Side-chain replacements in a minibinder against a Pseudotabrizicola Hpt protein

A histidine, the residue for which histidine phosphotransfer (Hpt) domains are named, lay among the helices of the site studied here. The target was an Hpt domain-containing protein from Pseudotabrizicola, possibly a single domain of it, and the binder had 66 residues.

Target sequence: MIDWQIANDLKQAIGPEVFEEVVTVFFQETDSTLNRLLGATTADAMKSELHFMKGSALNLGFSDLAQICQRLESRAEAGESDLPLAQVKTIYSASQDEFSRRRAEMIA

Starting binder: DEKVEKIIKILEEMFEEAEENVESFIARRSAGDGDGGGDVEDAVRILLRFIRKVKDRRLKKVKASQ

Modelled complex:
Amino acid sequence: MIDWQIANDLKQAIGPEVFEEVVTVFFQETDSTLNRLLGATTADAMKSELHFMKGSALNLGFSDLAQICQRLESRAEAGESDLPLAQVKTIYSASQDEFSRRRAEMIA
Amino acid sequence: DEKVEKIIKILEEMFEEAEENVESFIARRSAGDGDGGGDVEDAVRILLRFIRKVKDRRLKKVKASQ
Repeated sequence: MIDWQIANDLKQAIGPEVFEEVVTVFFQETDSTLNRLLGATTADAMKSELHFMKGSALNLGFSDLAQICQRLESRAEAGESDLPLAQVKTIYSASQDEFSRRRAEMIA
Repeated sequence: DEKVEKIIKILEEMFEEAEENVESFIARRSAGDGDGGGDVEDAVRILLRFIRKVKDRRLKKVKASQ
């Protein structure tokens, strides 16, 4: 799920042109972070990637992604490395699809 | 090459304004939150990093077109 109030507030703050490019950077950086996360073998590495992904998600209103990242980051902070990281991919993909659909329905 | 320099200046001013607006946007959310949480400040730094990546990419394209 996307918190569209946050996304629209950001768009108003930085302008539509900069916002669209930030969204592109967000997807590129999140794809890279997810690849590193899925390949991570230590709790410290998982924590670091989840923390970055959470912060990125919060900025764009990717609330479901931020929530799963927060929950798994807390477990990684406690030293757990046997984490269900595939859930992050699933939620990110669903959120990405939702964002792209709503974005296409908005005025071009 | 004066044309390129004008374009660079316009982009720099545009991104400076965007960065200022982000800081104000987040500051208002932090004040409303009242929590003083580090997660909000980390999110601000990440967003500013993304904006600066966009700025760098645009500036490189402009300079490469010379």

All structures and effects were obtained by computation, not by experiment. Each variant was built on and compared with the template, the best design up to that point. Replacements always refer to the binder.

(1) M14K, A18N and I46M altered both binder helices. Met14 had grazed target Val18, Ala18 had rested on target Ile14, and Ile46 had covered target Phe52, Gly55 and Ser56. With these replacements, the binder was predicted to bind more loosely. No reliable complex emerged, so any cost of adding polar groups at nonpolar contacts could not be separated from that of the longer methionine.

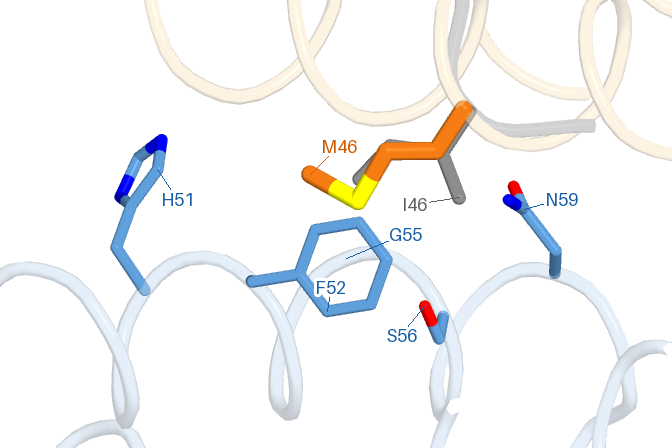
I46M beside target Phe52, Gly55 and Ser56, with the old side chain gray, the new one orange and target residues blue. Dashes in these pictures mark polar contacts in a single prediction; the description keeps to bonds found in a majority of the models.

(2) F50W was paired with K55E. Phe50 had lain against target Val22, Val25, Phe26, Glu29, Phe52 and Ser56, while Lys55 had no stable partner. The model indicated essentially unaltered binding, and the template stayed. Trp50 kept four contacts but lost Glu29 and Phe52, and Glu55 remained unengaged. The larger ring apparently fitted without adding anything.

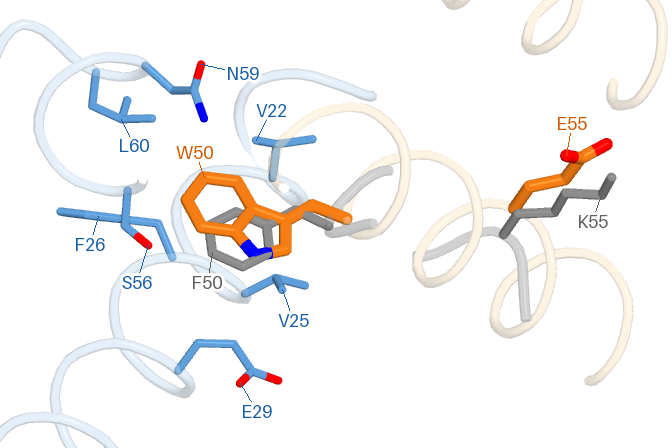
F50W and K55E, with target Val22, Val25, Phe26 and Ser56.

(3) A18E, F50Y and V54M changed the residues on target Ile14, the patch around target Phe26, and target Glu21 and Val22, respectively. Predicted affinity fell sharply. The complex could not be modelled with confidence. A carboxylate or hydroxyl may have been poorly suited to these largely nonpolar surfaces.

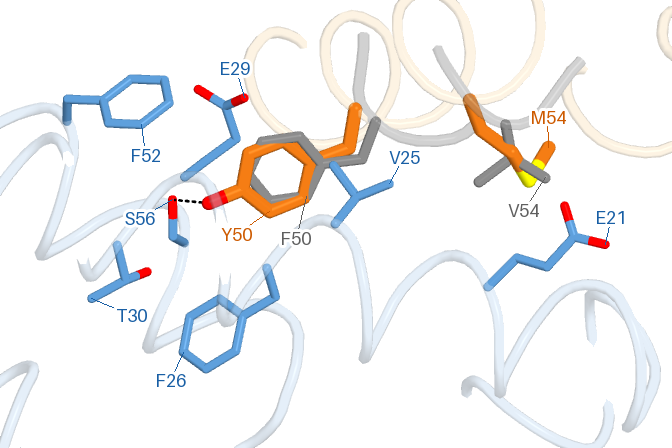
F50Y and V54M, with target Glu21, Val25, Phe26 and Phe52.

(4) E41G, R49H and F50W replaced the unengaged Glu41, the Arg49 that formed a salt bridge with target Glu29, and the central Phe50. The binder was expected to bind about as before, and the template was retained. His49 made no lasting contact, while Trp50 again lost Glu29 and Phe52 but reached target Asn59. The salt bridge thus seemed dispensable in this combination.

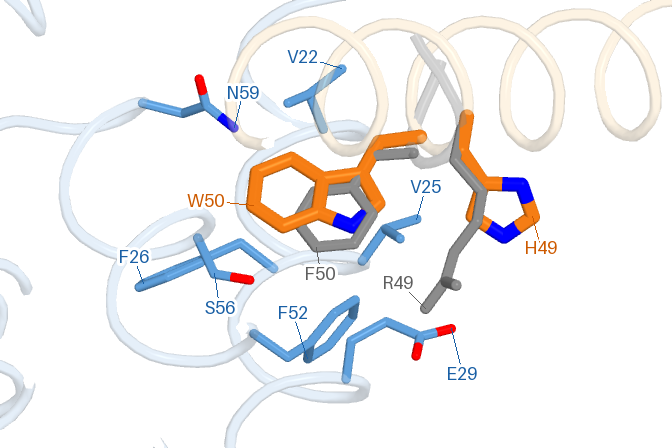
F50W and R49H, with target Phe26, Glu29, Phe52 and Asn59.

(5) R29E, D39S and R49Y removed an arginine that brushed target Ile6 and Leu58, along with salt bridges from Asp39 to target Lys54 and from Arg49 to target Glu29. The model reported impaired binding. Tyr49 leaned on that glutamate, Ser39 only skimmed the target, and the binder's new Glu29 approached target Asp9. Repulsion added to two lost charge pairs was a plausible cause.

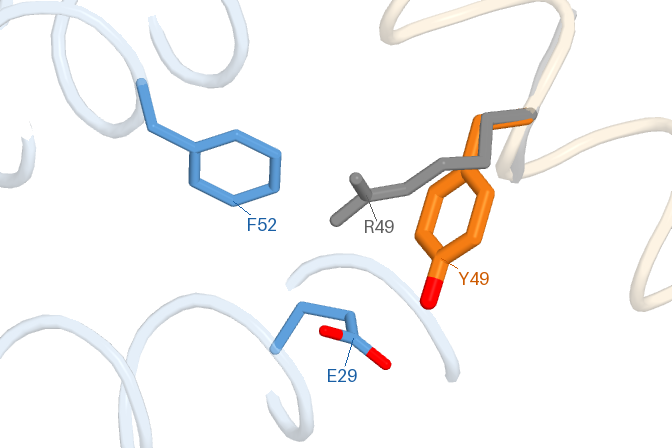
R49Y, with target Glu29 and Phe52.

(6) R29L and R58E replaced the arginine near target Ile6 and another that had paired with target Glu21. Computed affinity roughly matched that of the template, which was kept. Leu29 settled on Ile6 and binder Arg28 gained a salt bridge to target Asp9, but Glu58 sat near the like-charged Glu21. Gains and losses may have cancelled.

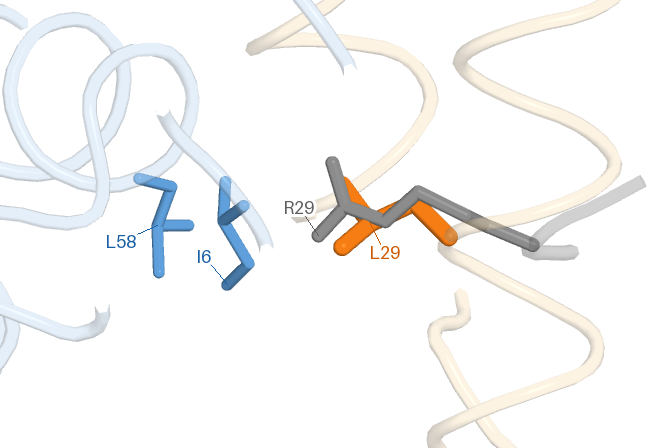
R29L, with target Ile6 and Leu58.

(7) V22F, A43F and F50I were combined. Binder Val22 had been marginally in touch with target Ile14, the backbone of Ala43 had hydrogen-bonded to target Asn59, and Phe50 had occupied the central patch. Binding was predicted to be much looser. No dependable arrangement was found, leaving both crowding by the new rings and loss of the central ring as possible causes.

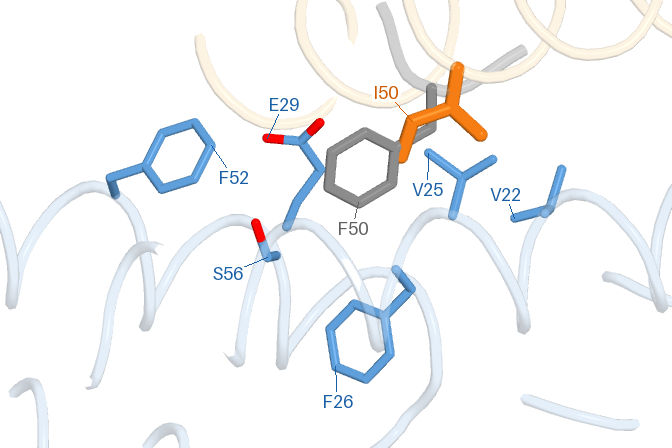
F50I, with target Val22, Val25, Phe26 and Phe52.

(8) R29L, E41G and A43Q changed the arginine near target Ile6, the unengaged glutamate, and the alanine at target Asn59. The model showed greatly improved binding, and this variant became the template. Leu29 rested on Ile6, and Gly41 contacted nothing. Gln43 kept the backbone bond, added a second hydrogen bond to Asn59, and lay against both that residue and target Leu58. Because the other two replacements had appeared in neutral variants, the glutamine amide was the likeliest contributor, although it was not tested alone.

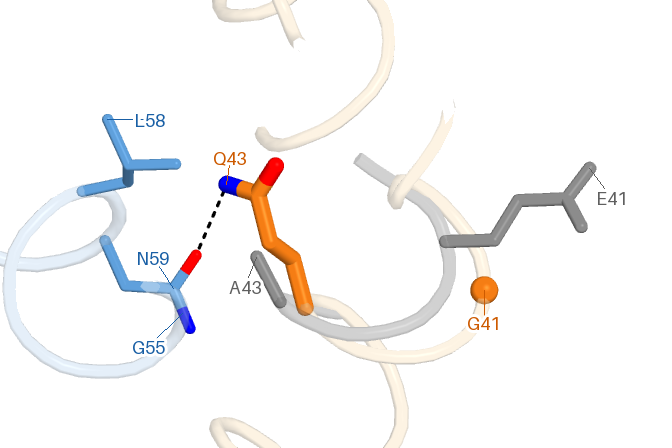
A43Q and E41G, with target Gly55, Leu58 and Asn59.

(9) E23V and F50W replaced a glutamate without a steady partner and the central phenylalanine. Predicted affinity decreased. Trp50 hydrogen-bonded to target Glu29 but left Phe52, and binder Met14, Phe25 and Lys53 each lost a nonpolar contact. The ring, tolerated earlier, may have displaced its neighbours in this template, though an indirect effect of Val23 remained possible.

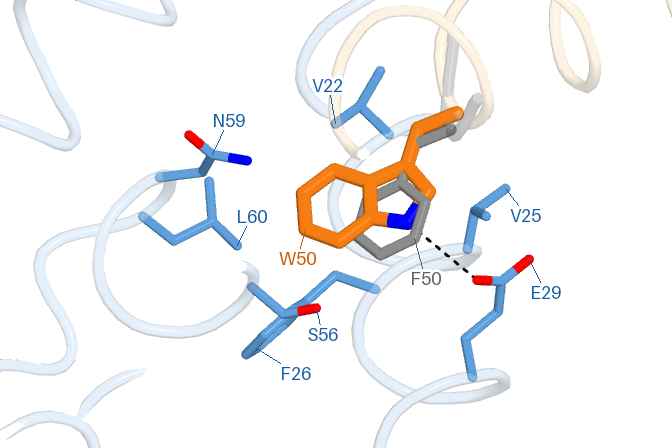
F50W, with target Val22, Phe26, Glu29 and Asn59.

(10) K53R and V54A altered adjacent residues. Lys53 had lain on target Val25 and paired with target Glu29, and Val54 had touched target Glu21 and Val22. The binder was predicted to bind more tightly, and both replacements were carried forward. Arg53 kept the lysine's interactions and also lay along Glu29, while Ala54 retained both partners. Binder Ala18 and Ile51 reached target Val18, and Met14 reached target Glu17, although two contacts elsewhere were lost. The smaller alanine may have allowed a closer approach.

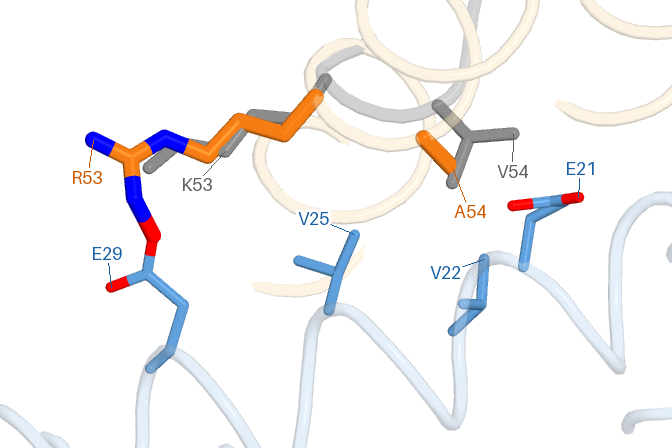
V54A and K53R, with target Glu21, Val22, Val25 and Glu29.

(11) L29E and Q43V replaced the leucine on target Ile6 and the glutamine on target Leu58 and Asn59. The model indicated severely impaired binding. The new glutamate found no stable partner, and Val43 kept only the Leu58 contact and the backbone bond. Binder Phe25 also lost target Asp9, Leu10 and Ala13. Losing both the amide and the nonpolar contact probably loosened this end of the interface.

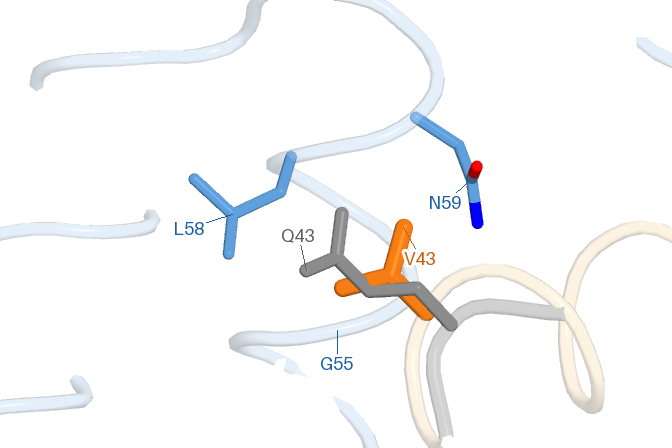
Q43V, with target Gly55, Leu58 and Asn59.

(12) A18N, D33F and R52D changed the alanine on target Ile14 and Val18 and two residues without steady contacts. Computed affinity dropped steeply. Asn18 moved to target Ala13, binder Met14 lost its contacts, and binder Asn21 switched its hydrogen bond from target Ala13 to Gln12. Phe33 reached target Leu58 and Ala66, while Asp52 stayed unengaged. The first helix appeared to have slipped, perhaps because asparagine did not fit the alanine's nonpolar niche.

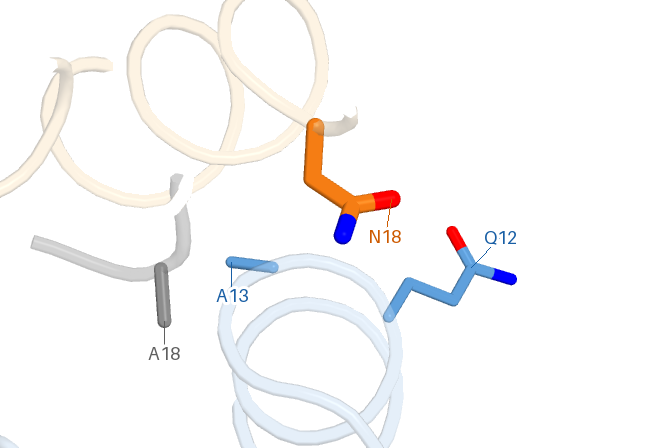
A18N, with target Gln12 and Ala13 and the old binder laid onto the new pose.

(13) A18N, I46M and A54V affected the contacts with target Ile14 and Val18, target Phe52, Gly55 and Ser56, and target Glu21 and Val22, respectively. The binder was expected to bind far more loosely. No trustworthy complex was obtained. All three side chains were longer or bulkier, so crowding was conceivable.

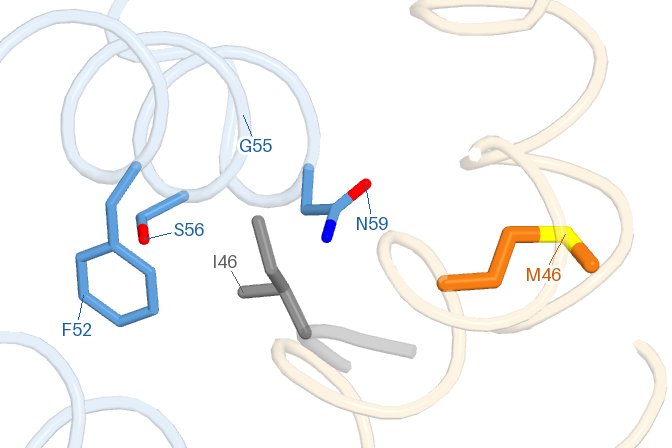
I46M, with target Phe52, Gly55 and Ser56 and the variant laid onto the earlier design's pose.

(14) L29Y, I51L and R53F replaced the residues on target Ile6, target Val18, and target Val25 and Glu29, respectively. The model reported weaker binding. Tyr29 kept Ile6 and hydrogen-bonded to target Asp9, Leu51 shifted to target Val22, and Phe53 kept both neighbours but could form no salt bridge. The lost charge pair and Val18 contact may have outweighed the new bond.

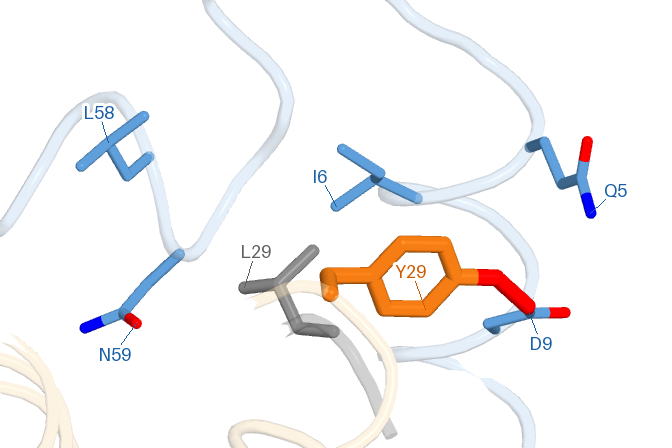
L29Y, with target Ile6, Asp9 and Leu58.

(15) L29K, L47P and I51E replaced aliphatic residues lying on target Ile6, Leu10 and Val18, respectively. Predicted affinity decreased greatly. The binder could not be placed with any certainty. Proline probably disrupted the second helix, and two charges had been introduced at nonpolar contacts.

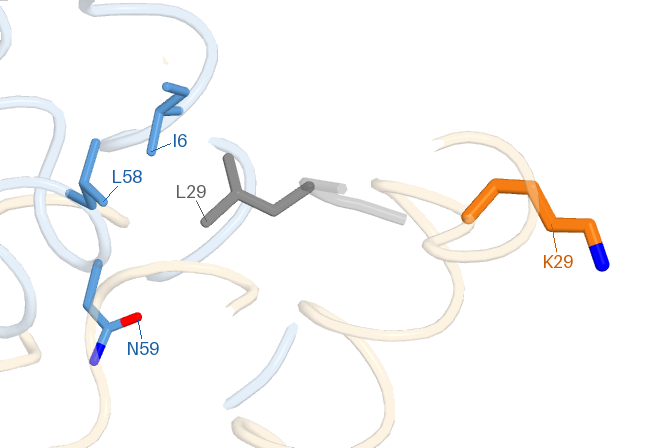
L29K, with target Ile6, Leu58 and Asn59 and the variant laid onto the earlier design's pose.

(16) L47I and I51M made conservative changes to the residues on target Leu10 and Val18. Binding was predicted to be much looser. Ile47 touched target Asn59 instead of Leu10, and Met51 touched target Val22 instead of Val18. Side-chain shape seemed to matter beyond hydrophobicity, although these shifts did not fully explain the size of the loss.

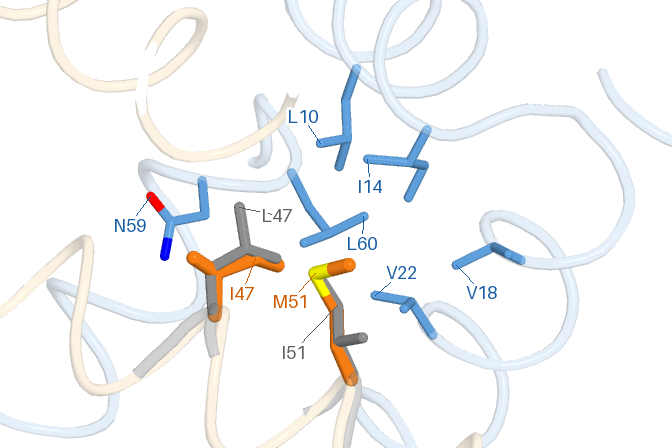
I51M and L47I, with target Leu10, Val18, Val22 and Asn59.

(17) A18N and F50W replaced the alanine on target Ile14 and Val18 and the central phenylalanine. The model showed strongly impaired binding. Asn18 only skimmed target Gln12 and Ala13, and binder Met14 and Phe15 lost target Val18. Trp50 reached target Val22, Asn59 and Leu60 but left Glu29 and Phe52. Every variant containing Asn18 had ranked below its template, which pointed to that replacement without isolating it.

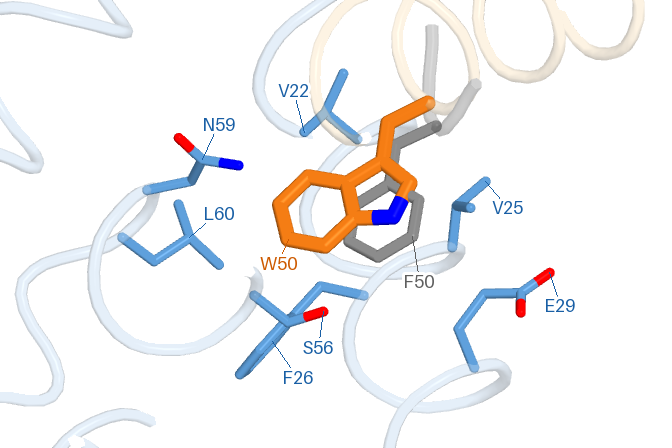
F50W, with target Val22, Phe26, Asn59 and Leu60.

The best design was variant 10, which carried R29L, E41G, A43Q, K53R and V54A. Its interface was modelled with confidence, and it was predicted to bind far better than the starting binder.

Final binder: DEKVEKIIKILEEMFEEAEENVESFIARLSAGDGDGGGDVGDQVRILLRFIRRAKDRRLKKVKASQ

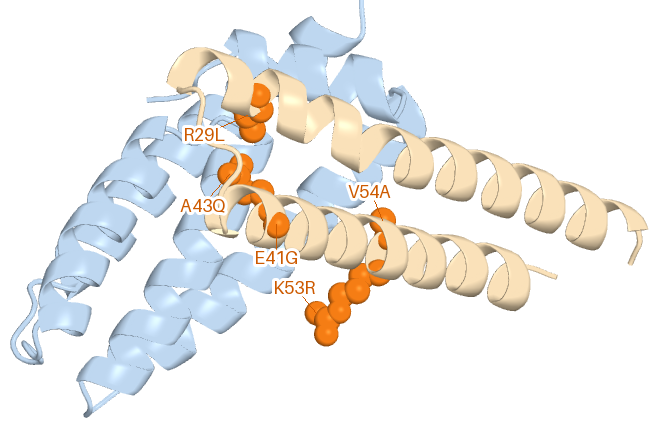
The final complex, with the target pale blue, the binder pale orange and side chains that differ from the start as orange spheres.

The predictions favored a closely fitted nonpolar core in the binder: Phe50 on target Val25, Phe26 and Phe52, Ile46 over target Gly55 and Ser56, Leu47 and Phe25 on target Leu10, Ile51 on target Val18, and Leu29 on target Ile6. Small residues were preferred at binder positions 18 and 54. Around this core, the favored design placed the Gln43 amide at target Asn59 and Asp42 at target His51, with arginines facing target Glu29 (binder 49 and 53) and Glu21 (binder 57 and 58). Though inferred from combined replacements, the predictions argued against polar or larger residues at binder position 18, acid at 29, proline in the second helix and reshaping of 47 and 51. Tryptophan at 50 offered no predicted gain.